# Substitutions in a Minibinder Against Toxin CcdB

The target was the toxin CcdB from Rhizobium.

Target sequence: MGARFWVHRLGTDGALALDLQANIFDGLNTRVMAPLVHHADVARLIPRLNPRFEIGGDVYVLMTQFIGAVPLKDLGERLIDLSHRSDDITAATDSLFQGF

Starting binder sequence: MLSTLTRILLRMFMRQIRAIRRAKAQGGNIDFLIEILESGYDLLRQQAKNEGADEAIETVLAEAESLLAELREARRRRRRRR

Co-folded model of the target and the binder:
């Protein structure tokens, strides 16, 4: 709670996700997140939805269209705060919800 | 055993497919729905390459292919009616 825009490791295998949850009661065992996928693994970008971020000297793509609930048991280490990029992140989530 | 990322993507993509079906039925923007579904399909296909053969992944990819065909047919009908 209060971890919006923080990057988390997913499980123990090095996958990353961005916390997007600000106001959701977390009595449930999940967080609302979207995956951050290494740029080499992304074949097709949707520019309005997929901003890029440098994390640990490498480039990751926020796959906003895969926003969803992540079980707390799958959350690992909290790595870095991306709140300085909040405008880019909220523009992507706005595009997703308003472009339907 | 699937990686954590792949398990999460599989779950999220299954939900996305259902949401896209609902949006299509409600007259949603077909071009946008195709774009979203293609992006998810490509990502999950890439994860399938990383994981090796997996029956659950292939089942979901096949469902996505069927929905893509439906959406592309609907787009084709829309363009023809003009």
């Amino acid at each position: 709670m209060g971890a919006r825009f923080w990057v988390h490791r997913l499980g123990t295998d090095g996958a990353l996700a961005l916390d997007l949850q600000a106001n959701i009661f977390d009595g449930l065992n999940t967080r609302v997140m979207a995956p951050l996928v290494h740029h080499a693994d992304v074949a097709r970008l949707i520019p309005r939805l997929n901003p890029r971020f440098e994390i640990g000297g490498d480039v990751y793509v926020l796959m906003t269209q895969f926003i969803g609930a992540v079980p707390l048991k799958d959350l690992g280490e909290r790595l870095i705060d991306l709140s300085h990029r909040s405008d880019d992140i909220t523009a992507a989530t706005d595009s997703l919800f308003q472009g339907f | 055993m699937l990686s954590t990322l792949t398990r999460i993507l599989l779950r999220m993509f299954m939900r996305q497919i259902r949401a896209i079906r609902r949006a299509k039925a409600q007259g949603g923007n077909i071009d946008f729905l195709i774009e979203i579904l293609e992006s998810g399909y490509d990502l999950l296909r890439q994860q399938a390459k990383n994981e090796g053969a997996d029956e659950a992944i292939e089942t979901v990819l096949a469902e996505a292919e069927s929905l893509l065909a439906e959406l592309r047919e609907a787009r084709r009908r829309r363009r023809r009616r003009r």

Every structure and binding outcome described here was predicted by computation, and none came from a measurement.

## Round 1: Leu43Tyr

Leu43, in the binder's second helix, rested against target Val37, Met63 and Phe66. With tyrosine in its place, the design came out about level in the prediction, and the starting design remained the parent sequence. Tyr43 met the same partners, which suggested that this hydrophobic patch had room for a ring. Elsewhere, the binder gained contacts with target Asp74 and lost others with Pro35 and Asp41.

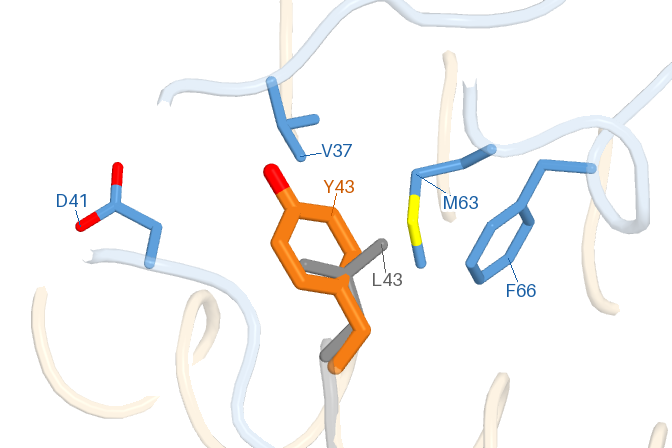
Leu43Tyr is shown with the old side chain in gray, the new one in orange, and target Val37, Asp41, Met63 and Phe66 in blue. Each close-up shows one of several predicted models, with close polar atoms joined by dashes; the text follows the consensus of the predictions, so the two can differ.

## Round 2: Phe32Leu

Leucine replaced Phe32, a second-helix residue that lay against target Gly99 and Phe100. The variant came out behind in the prediction and was set aside. It could not be placed reliably on the target, so its contacts were unknown. In this sequence, the smaller side chain may have given up packing that its neighbors could not replace.

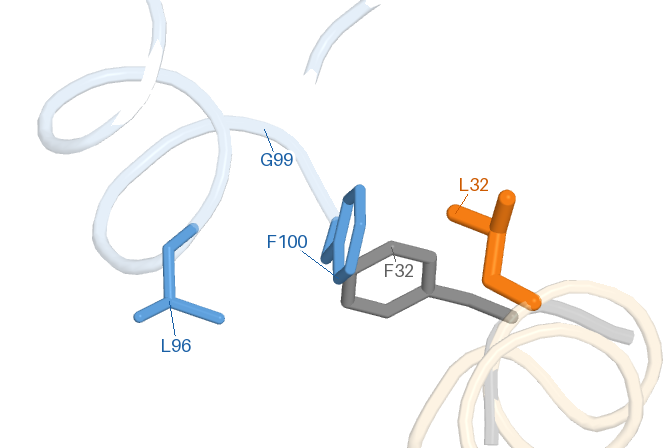
Phe32Leu is shown beside target Leu96, Gly99 and Phe100.

## Round 3: Asn29Asp

Asn29, in the loop between the binder's first two helices, had no consistent contact with the target. Changing it to aspartate put the design ahead in the prediction, and this became the parent sequence. Asp29 only grazed target Gly99, too little to explain the gain, although its negative charge may have suited the region around target Arg48.

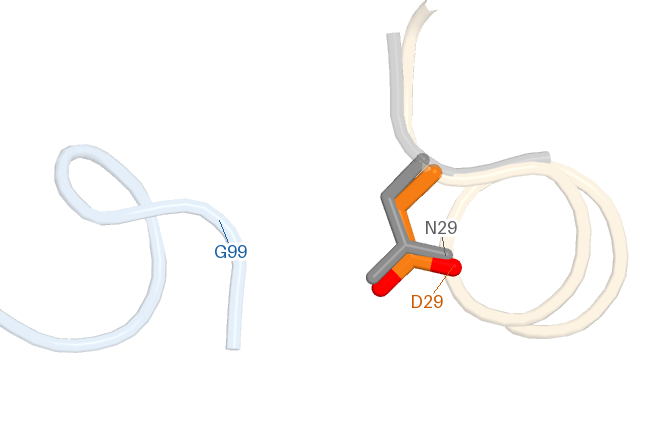
Asn29Asp is shown with target Gly99.

## Round 4: Phe13Ile

In the binder's first helix, Phe13 leaned on target Phe66 and was exchanged for isoleucine. The prediction placed the variant behind, so phenylalanine stayed. No dependable model of the complex emerged. Trading an aromatic ring for a shorter, branched side chain may have been costly in this particular background, but there were no contacts to confirm it.

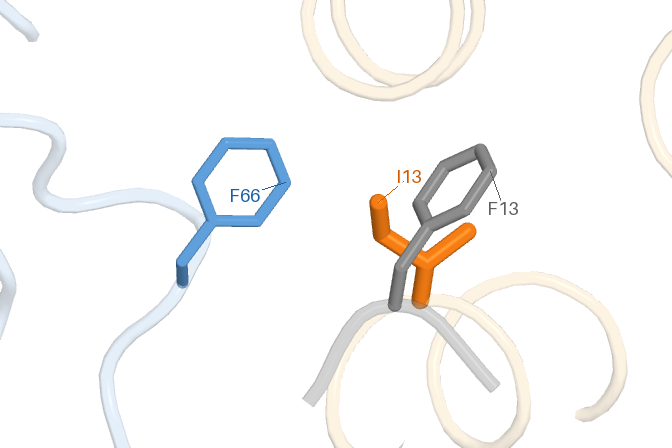
Phe13Ile is shown next to target Phe66.

## Round 5: Asp42Trp

Asp42, in the second helix, formed a salt bridge with target Arg44. A tryptophan here came out roughly even in the prediction and was not adopted. Trp42 lay against the arginine without pairing charges, while binder Glu38 lost its packing there. A broad ring can sit favorably on an arginine, which may have offset the missing salt bridge.

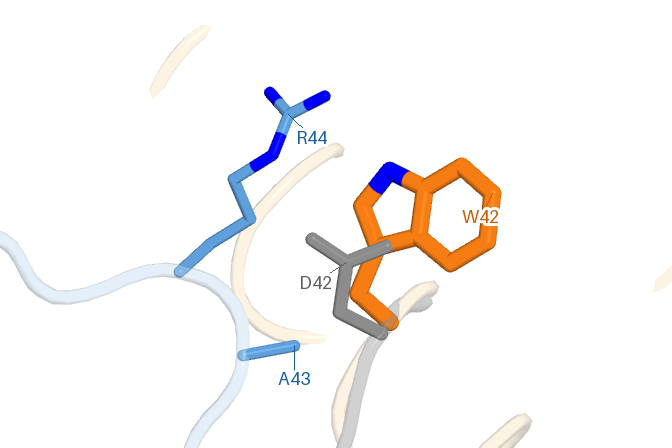
Asp42Trp is shown with target Ala43 and Arg44.

## Round 6: Arg11Lys, Arg15Phe and Glu35Arg

In the first helix, Arg11 brushed target Pro71 and Asp74, and Arg15 brushed target Ala69. In the second, Glu35 touched target Ile46 and formed a salt bridge with target Arg48. Changed to lysine, phenylalanine and arginine respectively, they gave a design that came out behind in the prediction and was dropped.

Its position on the target was uncertain. Placing an arginine opposite target Arg48 plausibly turned attraction into repulsion, but the three effects could not be separated.

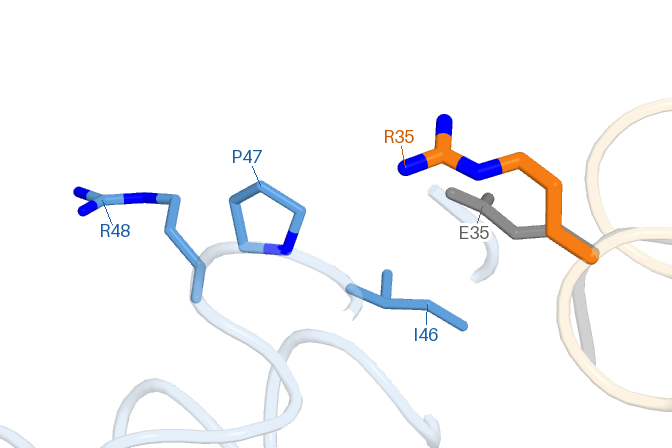
Glu35Arg is shown near target Ile46, Pro47 and Arg48.

## Round 7: Ala23Gly and Gln47Met

Glycine replaced Ala23 in the first helix, and methionine replaced Gln47 in the second. Neither old residue had a regular partner on the target. The pair came out ahead in the prediction, and both entered the parent sequence.

Gly23 stayed out of contact, whereas Met47 settled against target Asp41, to which binder Asn50 now made a hydrogen bond. Binder Leu5 moved from target Ala15 to Val37, and binder Leu9 and Met12 left target Pro35. Closer engagement of Asp41 was a likely source of the gain, though neither substitution was tested alone.

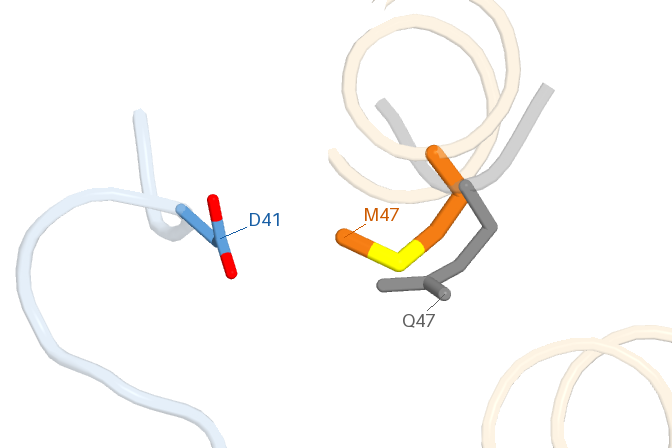
Gln47Met is shown beside target Asp41.

## Round 8: Glu35Ile and Leu43Glu

Two second-helix residues changed character. Glu35, the partner of target Ile46 and Arg48, became isoleucine, and Leu43, seated on target Val37, Met63 and Phe66, became glutamate. The design fell far behind in the prediction and was discarded.

The modelling gave no trustworthy arrangement of the two proteins. Burying a carboxylate on a hydrophobic patch strips it of water without offering a partner, and isoleucine cannot form a salt bridge. Either penalty, or both, could have been responsible.

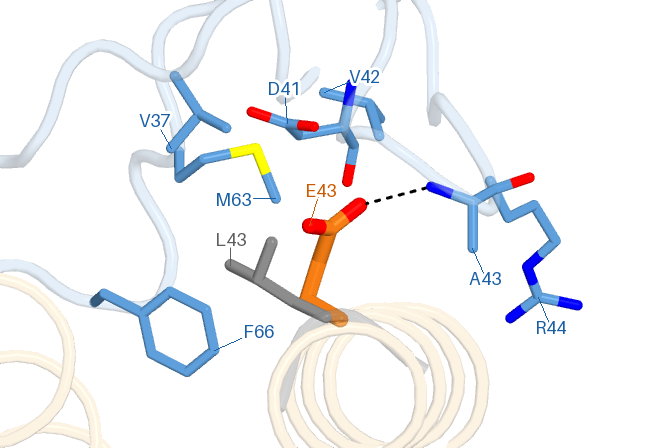
Leu43Glu is shown among target residues including Val37, Met63 and Phe66.

## Round 9: Glu38Met and Asp42Lys

Glu38 and Asp42, a turn apart on the second helix, each formed a salt bridge with target Arg44. With methionine and lysine in their places, the variant came out far behind in the prediction, and the parent sequence stood.

Both new side chains still touched Arg44, and Lys42 also reached target Ala43, but the salt bridges were gone. Binder Glu35 also lost its bridge to target Arg48, and binder Phe32 left target Leu96 and Gly99. Since Asp42Trp had been tolerated, the likely trouble was losing Glu38 as well, bringing a positive charge up to the arginine, or both.

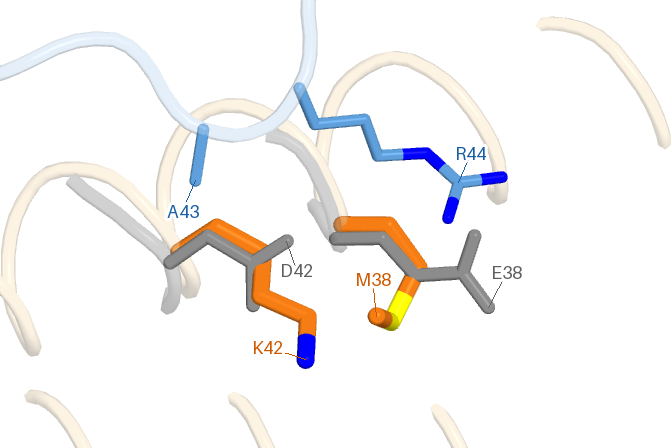
Glu38Met and Asp42Lys are shown with target Ala43 and Arg44.

## Round 10: Asp29Ile and Gln46Lys

Loop residue Asp29, then without a stable target contact, became isoleucine. Gln46, which lay against target Asp41 from the second helix, became lysine. In the prediction this design finished far behind, and neither substitution was kept.

Ile29 found no partner. Lys46 still touched Asp41 and hydrogen-bonded to the backbone of target Ala40, but binder Asn50 lost its bond to Asp41. That loss may have added to the cost of removing the aspartate favored in round 3.

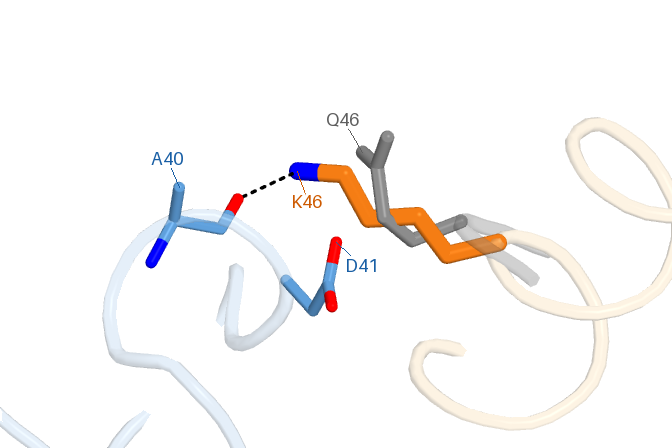
Gln46Lys is shown near target Ala40 and Asp41.

## Round 11: Gln46His

Binder Gln46, still resting on target Asp41, was changed on its own to histidine. The variant came out behind in the prediction, so glutamine was retained. His46 made a hydrogen bond to Asp41, but binder Met47 and Asn50 both lost their hold on that residue. The new bond apparently did not repay the disturbance to its neighbors.

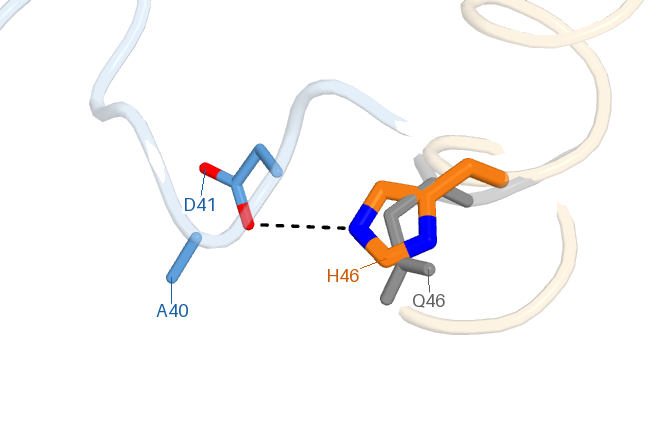
Gln46His is shown with target Ala40 and Asp41.

## Round 12: Phe13Ile

Isoleucine again replaced first-helix Phe13, the partner of target Phe66, now in a binder carrying Gly23 and Met47. It came out ahead in the prediction and joined the parent sequence.

Ile13 kept the contact with Phe66. Binder Phe32 left target Gly99, and binder Ser39 lost a hydrogen bond to the backbone of target Arg44, so the contacts did not explain the gain. The contrast with round 4 indicated that the effect of this substitution depended on the surrounding sequence.

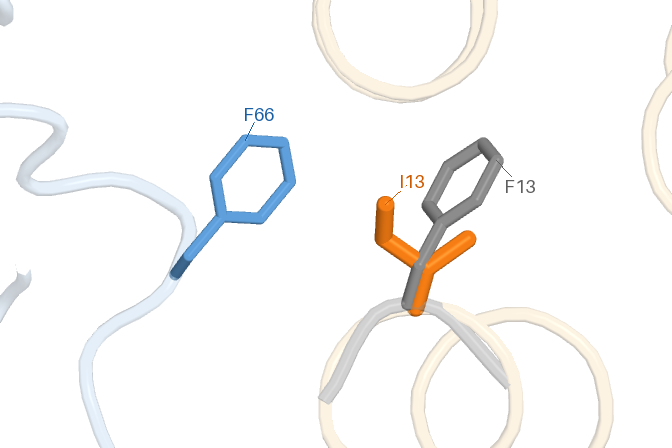
Phe13Ile is shown beside target Phe66.

## Round 13: Ile8Leu and Phe32Leu

Ile8 in the first helix touched target Leu10, while Phe32 in the second now touched target Leu49 and Leu96. Converting both to leucine brought the design out ahead in the prediction, and both were carried forward.

Leu8 shifted to target Pro35 and Leu32 to target Phe100, while binder Leu43 lost touch with target Phe66. The leucines may have fitted these nonpolar surfaces better. Phe32Leu had fallen behind in round 2, so either the intervening substitutions had changed its effect or Ile8Leu compensated for it.

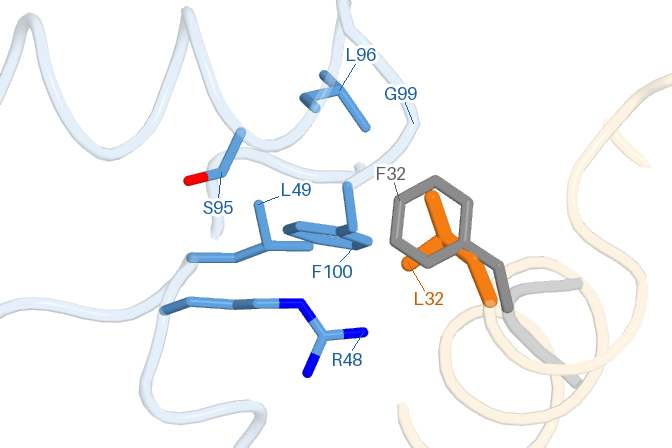
Phe32Leu is shown among target residues including Arg48, Leu49, Leu96 and Phe100.

## Round 14: Leu10Val, Ile20Val and Ala64Leu

Valines replaced Leu10 and Ile20 in the binder's first helix, and leucine replaced Ala64 in its third. None of the old residues made lasting contact with the target. The combination came out ahead in the prediction and became the parent sequence.

The new residues also stayed off the target. However, binder Ala25 reached target Phe100, binder Ile36 reached target Leu49, and the backbones of binder Asp29 and target Gly99 formed a hydrogen bond. Repacking within the binder may have adjusted how its loop and helices met the target.

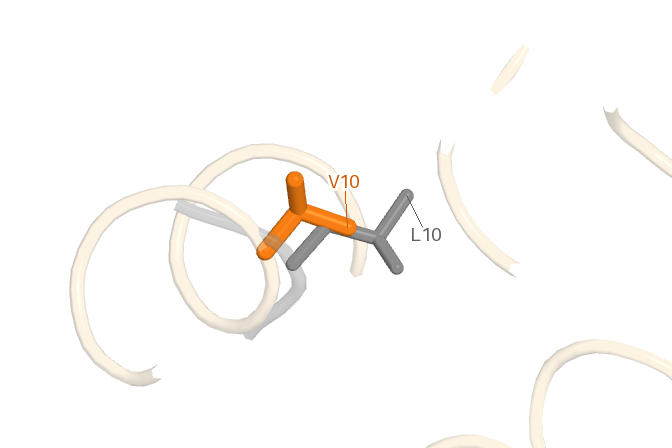
Binder Leu10Val is shown, with no target residue near enough to be drawn.

## Round 15: Asn50Gln and Leu67Ala

Asn50, hydrogen-bonded to target Asp41 from the second helix, was lengthened to glutamine. Leu67, in the third helix and without a settled target contact, was shortened to alanine. The prediction put this design ahead, and it became the parent sequence.

Gln50 kept the bond to Asp41, binder Gln46 added its own, and Ala67 remained off the interface. Binder Leu9 moved from target Phe66 to Pro35, and binder Val20 met target Phe100 as Ala25 and Leu32 withdrew from it. Better hydrogen bonding around Asp41 was a plausible reason, but either substitution could have contributed.

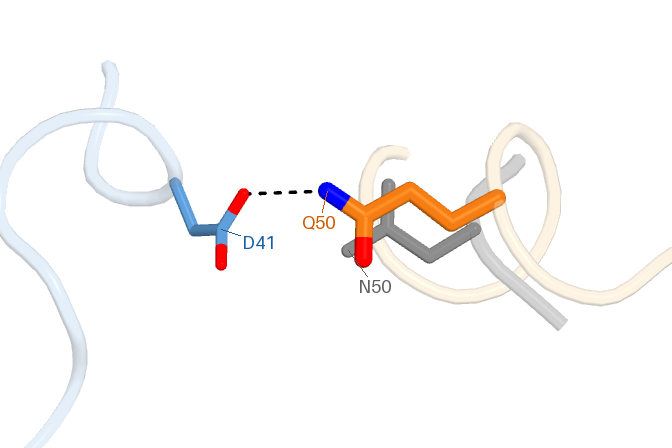
Asn50Gln is shown with target Asp41.

## Round 16: Leu5Arg, Leu33Val and Leu43Val

Leu5 in the first helix and Leu43 in the second both lay on target Val37, while second-helix Leu33 lay on target Phe100. With arginine at position 5 and valine at the other two, the design came out far behind in the prediction and was rejected.

No reliable binding geometry was found. A charge beside Val37 and shorter side chains at two hydrophobic contacts could each have harmed the fit, and valine also favors helices less than leucine does.

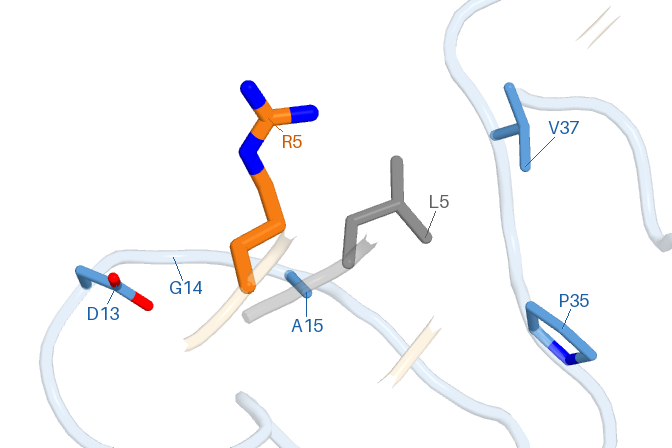
Leu5Arg is shown near target Asp13, Gly14, Ala15, Pro35 and Val37.

## Round 17: Leu5Phe and Ile36Met

Phenylalanine replaced first-helix Leu5, which touched target Val37. Methionine replaced second-helix Ile36, which touched target Leu49, Gln65 and Phe100. The variant came out behind in the prediction, leaving the parent sequence unchanged.

Phe5 lay on target Ala15 and Pro35 instead of Val37, while binder Leu8 and Leu9 moved off Pro35 to target Leu10 and Phe66. Met36 kept Gln65 and Phe100 but exchanged Leu49 for Leu96. Both substitutions preserved hydrophobicity, so shape at one or both sites was the likelier problem.

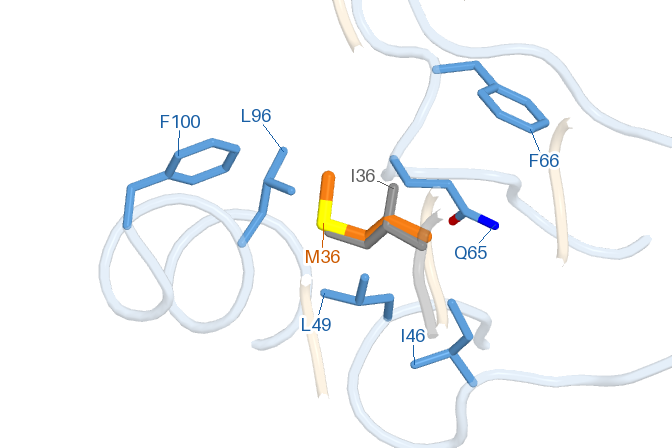
Ile36Met is shown among target residues including Leu49, Gln65, Leu96 and Phe100.

## The resulting design

The best design was that of round 15, which came out far ahead of the starting sequence in the prediction and had a confidently modelled interface. It carried Ile8Leu, Leu10Val, Phe13Ile, Ile20Val, Ala23Gly, Asn29Asp, Phe32Leu, Gln47Met, Asn50Gln, Ala64Leu and Leu67Ala.

Final binder sequence: MLSTLTRLLVRMIMRQIRAVRRGKAQGGDIDLLIEILESGYDLLRQMAKQEGADEAIETVLAELESALAELREARRRRRRRR

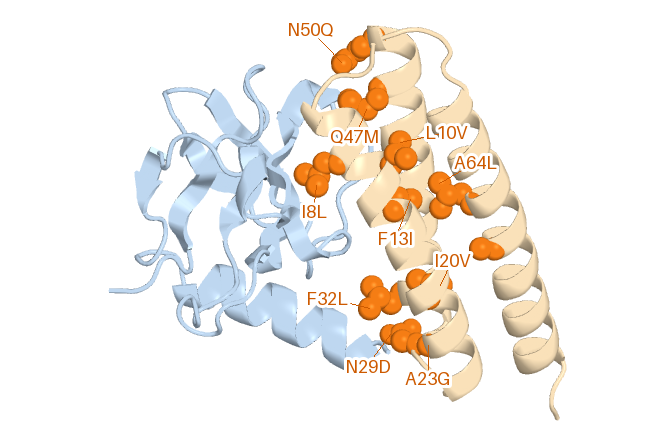
The whole final complex is shown with the target in pale blue, the binder in pale orange, and side chains that differ from the start as orange spheres.

## What the predictions favored against CcdB

The predictions favored mostly aliphatic side chains over the target's nonpolar surface. Binder Leu5 and Leu43 covered target Val37, binder Leu8 and Leu9 met target Pro35, and binder Met12 and Ile13 met target Phe66. Binder Val20, Leu32, Leu33 and Ile36 gathered around target Leu49 and Phe100.

Acidic residues suited the target's arginines, with binder Asp29 paired to Arg48, and binder Glu38 and Asp42 to Arg44. Target Asp41 was best served by neutral residues: hydrogen-bonding glutamines at binder positions 46 and 50, with methionine at 47. Binder Gln16 and Ser39 hydrogen-bonded to target Gln65, and binder Thr4 to target Asp13, although these positions were never varied.

The changes to avoid, judged mostly from combined substitutions, were charges at binder positions 5 and 43, positive residues facing the arginines, loss of the acid at 29 or of the acidic pair at 38 and 42, and replacements at 46 that disturbed the contacts around target Asp41. Rings were tolerated at 42 and 43 without predicted benefit, and smaller hydrophobic side chains at 13 and 32 were favored only alongside other substitutions.